# Mutations in a nanobody designed against a streptococcal DUF1492 protein

The target is a DUF1492 domain-containing protein from Streptococcus.

Target sequence: MSRNQTKAELMLKRLKGLKLSIRELEKEMNCSNILITSPQFSDMKVSGGIRQSQEDKNIAIISQNEWYLDKISELQKEKTKLLDNIYKLDDIGQINVLIAAYLTYDTFEEAWDGLNISSSTFYSIKRKAIIKLNEVISK

Starting nanobody sequence: EVQLVESGGGLVQPGGSLTLSCAASGFTFIEHVMAWYRQAPGKKRELVAFIRADDHTAYMDSVKGRFTISRDNAKNSVYLQMNSLRAEDTAVYYCAAGLTLLNLNSWGQGTLVTVSS

Every structure and every effect on binding described here is a computer prediction, not a measurement.

## His56→Leu

The starting nanobody is the first incumbent, the design against which a mutant is compared. Its His56, in CDR2, hydrogen-bonds to the backbone of target Lys88 and Leu89 and rests against Lys88 and Asp90. With leucine here, predicted affinity is far lower, and the mutant cannot be placed reliably on the target. Leucine's side chain forms no hydrogen bonds, so the loss of a polar anchor is a likely cause.

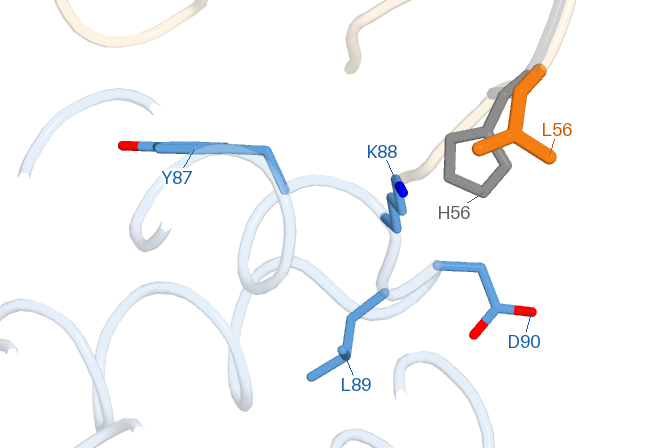
His56→Leu is laid onto the incumbent's pose, with the old side chain in gray, the new one in orange, and target Tyr87, Lys88, Leu89 and Asp90 in blue. Each close-up shows one of several predicted models, with close polar atoms joined by dashes; only those that persist from model to model count as bonds in the text.

## His56→Ile

Isoleucine replaces the same histidine, the partner of the target backbone at Lys88 and Leu89. The mutant comes out far behind in the prediction, with no dependable binding geometry. Since leucine and isoleucine branch differently yet fare alike, their shared lack of polar atoms may matter more than their shapes.

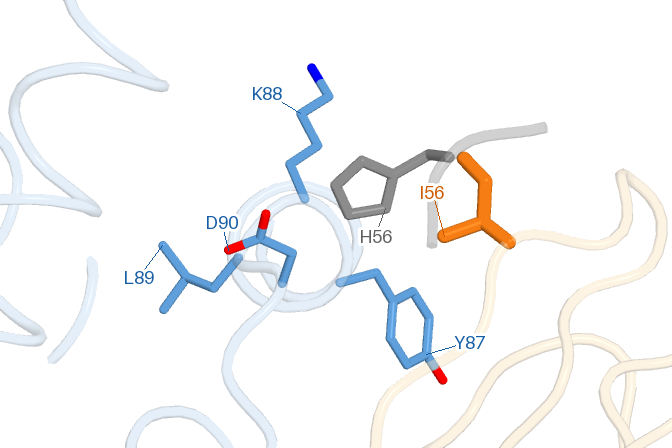
His56→Ile is shown beside target Tyr87, Lys88, Leu89 and Asp90.

## Tyr59→Ala

Tyr59 of CDR2 makes a backbone-to-backbone hydrogen bond with target Ile92. When it is cut back to alanine, predicted affinity decreases sharply and the arrangement of the complex becomes uncertain. The contact alone does not explain this, because alanine has the same backbone atoms. The ring may help hold this stretch of the nanobody in position.

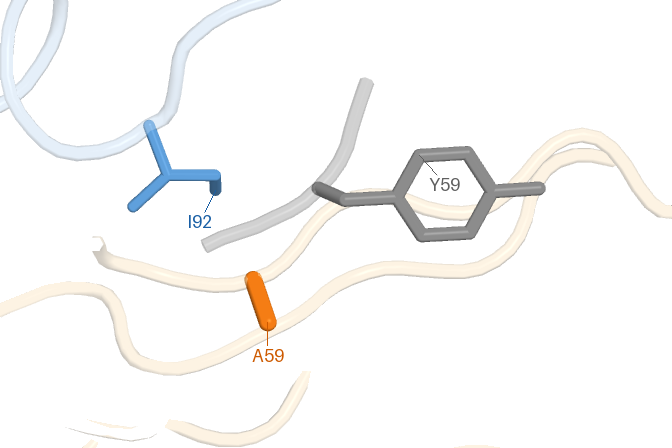
Tyr59→Ala is shown with target Ile92.

## Phe50→Tyr

This mutation adds a hydroxyl to Phe50 of CDR2, whose ring lies against target Tyr87, Ile92 and Ile95. Predicted affinity is much lower, and no trustworthy pose emerges. The hydroxyl probably either crowds this largely nonpolar patch or is buried there without a hydrogen-bond partner.

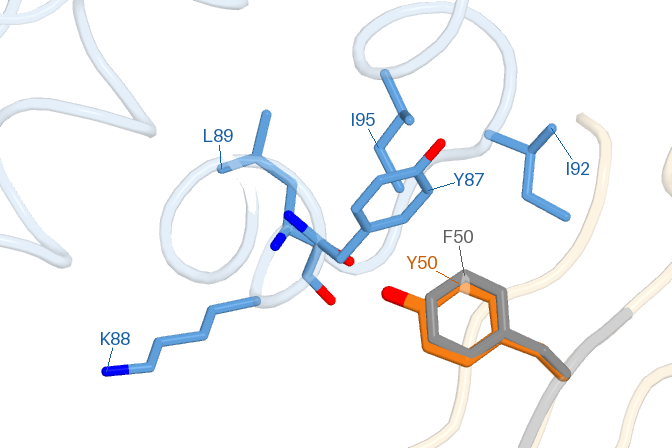
Phe50→Tyr is overlaid on the incumbent's pose near target Tyr87, Ile92 and Ile95.

## Thr100→Arg

In CDR3, Thr100 makes no lasting contact with the target and is changed to arginine. The mutant comes out ahead in the prediction and becomes the incumbent. Arg100 reaches target Thr80, while Arg52 of CDR2 loses its salt bridge to target Asp84. The longer side chain plausibly extends the interface enough to outweigh that loss, and its positive charge may suit the neighborhood of Asp84.

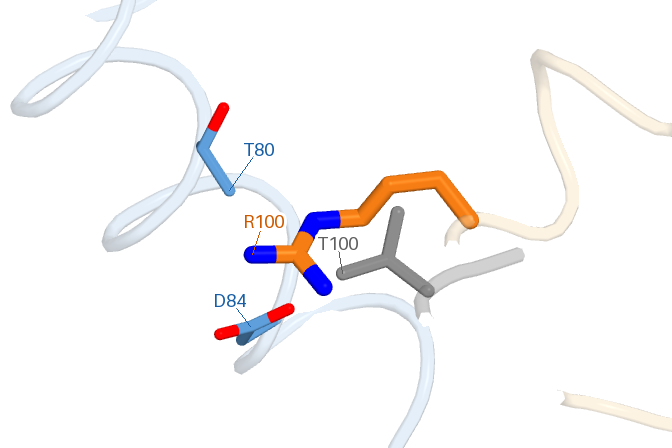
Thr100→Arg is shown with target Thr80 and Asp84.

## His32→Ala

Alanine replaces His32, a CDR1 residue with no persistent partner on the target. Predicted affinity is essentially unchanged, and the incumbent keeps its histidine. Alanine does not engage the target either, which suggests that this side chain contributes little to recognition.

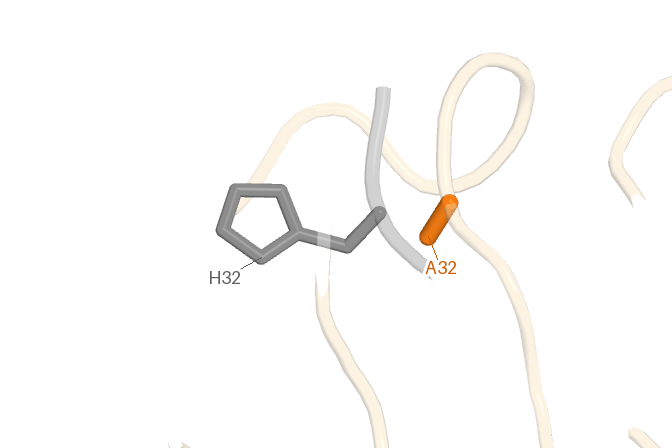
His32→Ala is shown with no target residue near enough to be drawn.

## Arg100→Ile

The nanobody's Arg100, which leans on target Thr80, is exchanged for isoleucine. A large decrease in predicted affinity follows, and the binding mode is left unresolved. Isoleucine lacks arginine's reach and charge, but so does the original threonine, which supports a defined complex. The bulkier, wholly nonpolar branch may therefore also disturb the shape of CDR3.

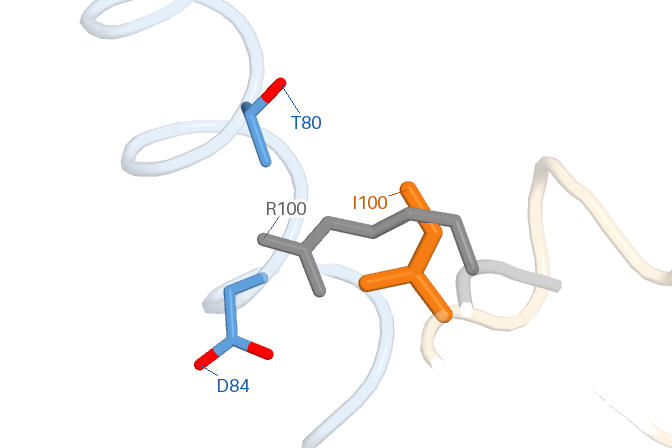
Arg100→Ile appears alongside target Thr80 and Asp84.

## Ala58→Val

Ala58 of CDR2 sits against target Asp90, and valine enlarges it by two methyl groups. This mutant comes out well behind in the prediction and has no reliable pose. Ala58 lies between His56 and Tyr59, both hydrogen-bonded to the target backbone, so even modest bulk could push the chains apart.

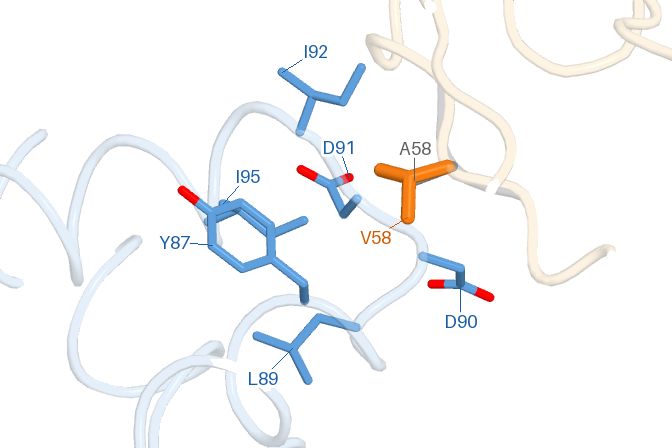
Ala58→Val is laid onto the incumbent's pose near target Leu89, Asp90, Asp91 and Ile92.

## Thr57→Tyr

The neighboring CDR2 residue, Thr57, only grazes target Asp90. With tyrosine in its place, predicted affinity is far lower and the complex is poorly defined. So slight a contact does not account for the result. One possibility is that the β-branched threonine supports the local conformation of CDR2.

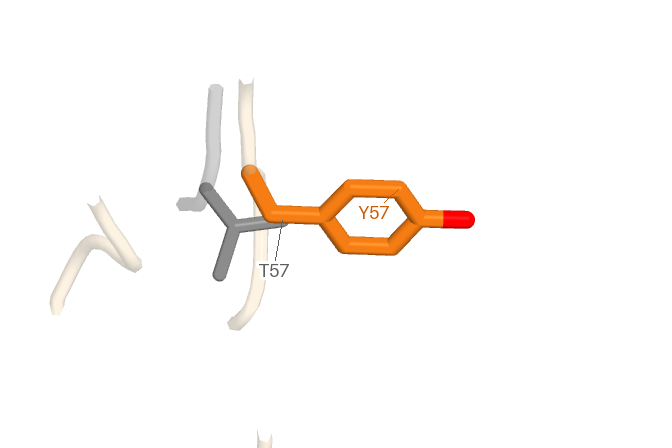
Thr57→Tyr is shown without target residues, none being close enough to draw.

## Ala58→Lys

Lysine replaces the nanobody's Ala58, next to the acidic target residue Asp90. Predicted affinity decreases steeply, leaving no credible placement on the target. Although the charges are complementary, the result resembles that for valine and suggests that there is too little room for a long side chain.

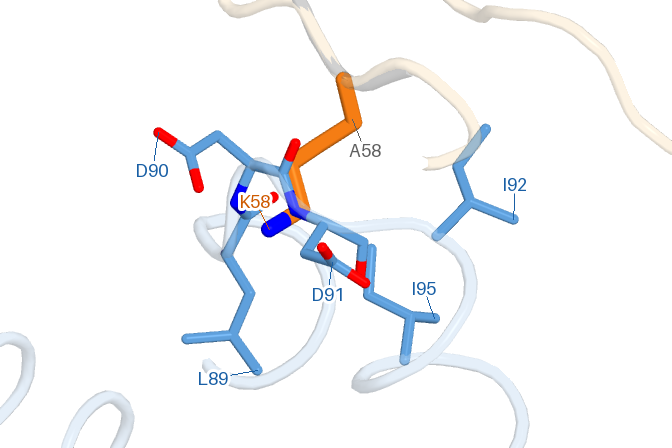
Ala58→Lys is superimposed on the incumbent's pose beside target Asp90, Asp91, Ile92 and Ile95.

## Phe50→Pro

Proline takes the place of the nanobody's Phe50, which contacts target Tyr87, Ile92 and Ile95. In the prediction the mutant comes out far behind, with its orientation on the target uncertain. Proline removes the aromatic surface and also a backbone NH, so it may damage both the packing and the underlying strand.

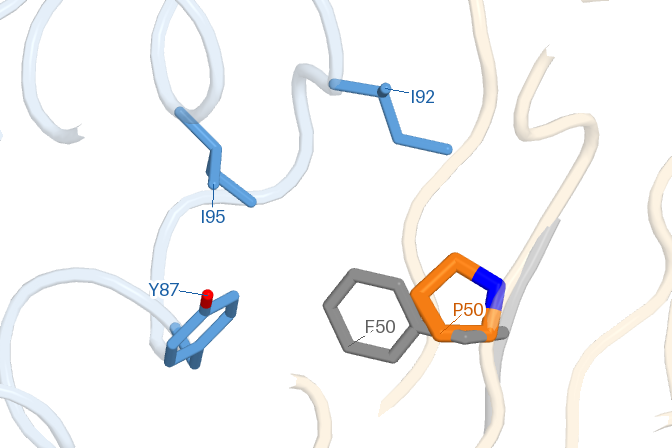
Phe50→Pro is laid onto the incumbent's pose with target Tyr87, Ile92 and Ile95.

## Phe50→Thr

Threonine, a small residue common in β-strands, replaces the same ring against target Tyr87, Ile92 and Ile95. Predicted affinity is much lower, and no convincing complex forms. Threonine is probably too short and too polar to cover the patch. Taken with tyrosine and proline, it points to a close match between this site and phenylalanine.

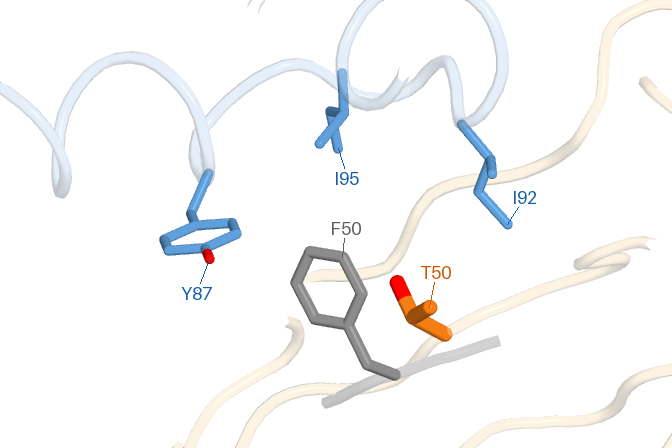
Phe50→Thr is shown with target Tyr87, Ile92 and Ile95.

## Leu102→Arg

Leu102 of CDR3 lies against Leu83 and Tyr87 on a target helix. Changing it to arginine leaves predicted affinity about the same, so the mutation is not carried forward. Arg102 keeps the Leu83 contact and forms a salt bridge with target Asp84, but both it and the nanobody's Phe50 lose touch with Tyr87. The new charge pair and the lost packing may roughly cancel.

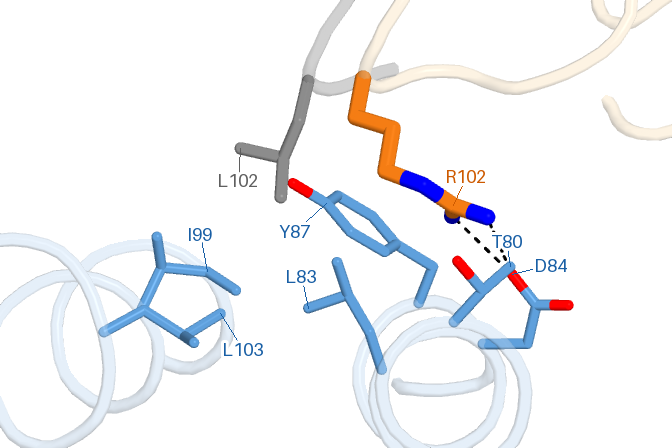
Leu102→Arg is shown among target Thr80, Leu83, Asp84 and Tyr87.

## Leu102→Asp

Aspartate puts a negative charge in place of the same leucine, beside target Leu83 and Tyr87. Predicted affinity increases, and the incumbent now carries both Arg100 and Asp102. The aspartate touches the same target residues as leucine, while the nanobody's Phe50 loses its contact with Tyr87. These contacts do not explain the gain. A shorter, polar side chain might suit a partly exposed position or alter how CDR3 settles.

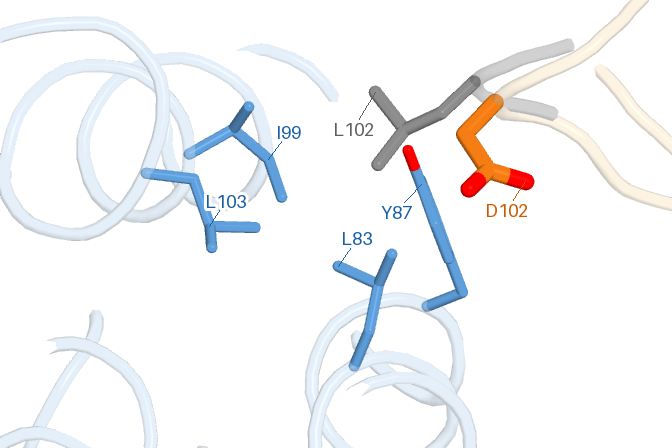
Leu102→Asp is shown with target Leu83, Tyr87, Ile99 and Leu103.

## Arg100→Ser

In this incumbent, Arg100 touches target Thr80 and also forms a salt bridge with target Asp84. With serine substituted, the mutant comes out behind in the prediction. Ser100 has no stable contact with the target, although the nanobody's Arg52 regains its bridge to Asp84. That exchange apparently falls short of compensating, consistent with a benefit from arginine's reach to Thr80.

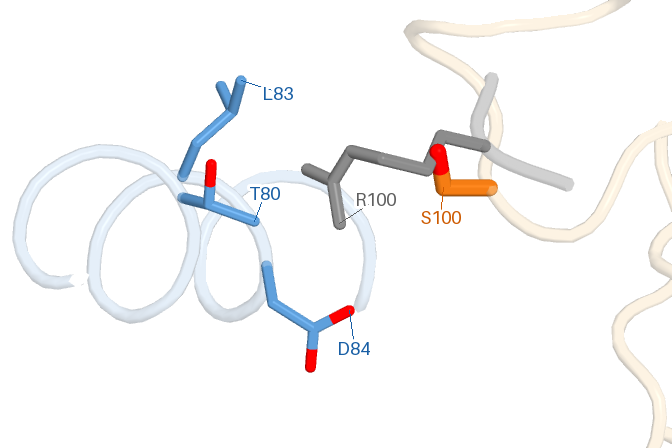
Arg100→Ser appears with target Thr80, Leu83 and Asp84.

## Leu101→Met

Leu101 of CDR3, which rests on target Tyr87, becomes methionine. Predicted affinity is higher, and the mutation joins Arg100 and Asp102 in the incumbent. Met101 still lies against Tyr87, and the nanobody's contacts shift around it. Phe50 returns to Tyr87, and Arg52 hydrogen-bonds to that residue's backbone while taking over the Asp84 salt bridge from Arg100. Flexible, unbranched methionine often fits well against aromatic rings, and here it may let CDR2 settle closer to the helix.

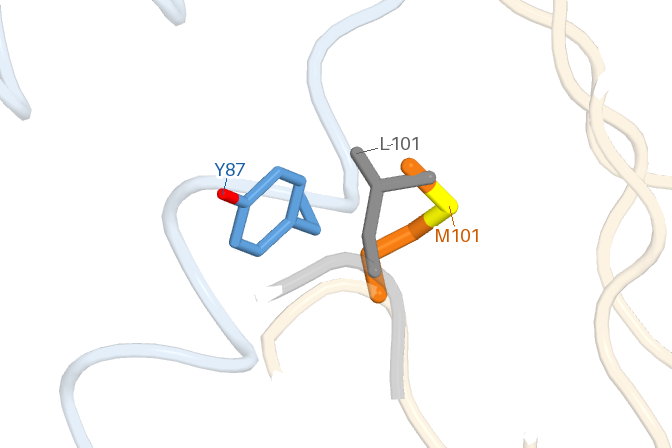
Leu101→Met is shown with target Tyr87.

## His56→Tyr

Tyrosine, another polar aromatic residue, replaces the nanobody's His56, which hydrogen-bonds to the backbone of target Lys88 and Leu89. Predicted affinity decreases greatly, and the mutant finds no well-supported pose. Its hydroxyl lies farther out than histidine's ring nitrogens. Together with leucine and isoleucine, this suggests that the site needs hydrogen-bonding atoms at the particular distance histidine provides.

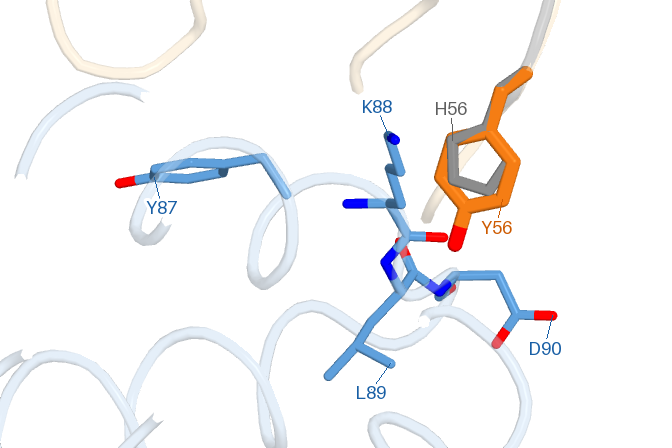
His56→Tyr is overlaid on the incumbent's pose with target Tyr87, Lys88, Leu89 and Asp90.

## Ala58→Tyr

Tyrosine is introduced at the nanobody's Ala58, where a methyl group meets target Asp90. The mutant comes out far behind in the prediction, and its contacts cannot be assigned with confidence. Branched, charged and aromatic replacements all fare poorly here, making lack of space the simplest reading.

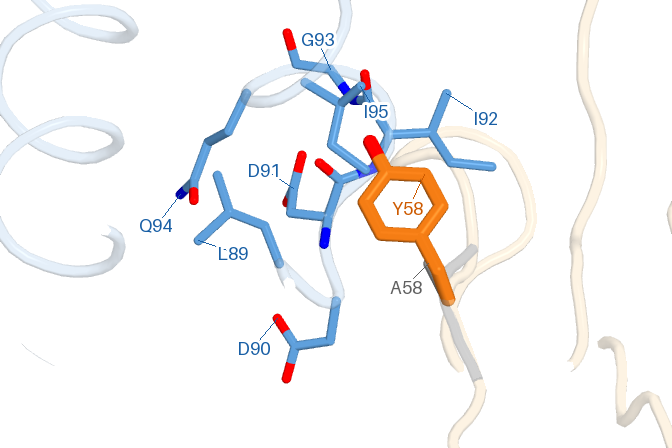
Ala58→Tyr is laid onto the incumbent's pose beside target residues Leu89 through Ile95.

## Thr100→Arg, Leu101→Met and Leu102→Asp together

The best design of the series carries these three CDR3 mutations. Its predicted affinity is far higher than that of the starting nanobody, and its interface is modelled with confidence.

Final nanobody sequence: EVQLVESGGGLVQPGGSLTLSCAASGFTFIEHVMAWYRQAPGKKRELVAFIRADDHTAYMDSVKGRFTISRDNAKNSVYLQMNSLRAEDTAVYYCAAGLRMDNLNSWGQGTLVTVSS

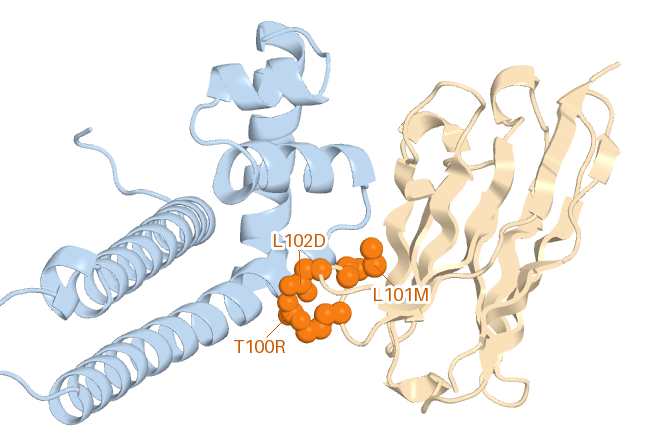
The whole final complex shows the target in pale blue and the nanobody in pale orange, with side chains that differ from the start as orange spheres.

## What the target wants from a binder

The predictions favor a binder that fits closely against the target loop from Leu89 to Asp91 and covers the helical surfaces on either side. CDR2 carries the core of this interface. The preferred residues are phenylalanine at 50, against target Tyr87, Ile92 and Ile95; histidine at 56, hydrogen-bonded to the backbone of target Lys88 and Leu89; and a small alanine at 58, against target Asp90. The binder's Tyr59 pairs its backbone with those of target Asp90 and Ile92 in the final model, and both it and Thr57 appear worth keeping, perhaps for structural reasons.

Other binder residues support this core, although no mutant tests them. Arg52 engages target Asp84 and the Tyr87 backbone. In the framework, Leu47 touches target Ile92 and Lys64 forms a salt bridge with target Asp91, which also lies close to the like charge of the binder's Asp61.

CDR3 is more accommodating. The predictions favor a long arginine at 100, reaching target Thr80, and a flexible methionine at 101, against target Tyr87. At 102, beside target Leu83, aspartate is preferred over leucine for reasons the contacts leave open, while arginine is merely tolerated.

They disfavor added bulk at binder position 58, aliphatic or larger aromatic residues at 56, and a hydroxylated or missing aromatic ring at 50, as well as tyrosine at 57, alanine at 59, and isoleucine or serine at 100. Among these variants, higher predicted affinity comes from leaving CDR2 intact and adjusting CDR3 along the target helix.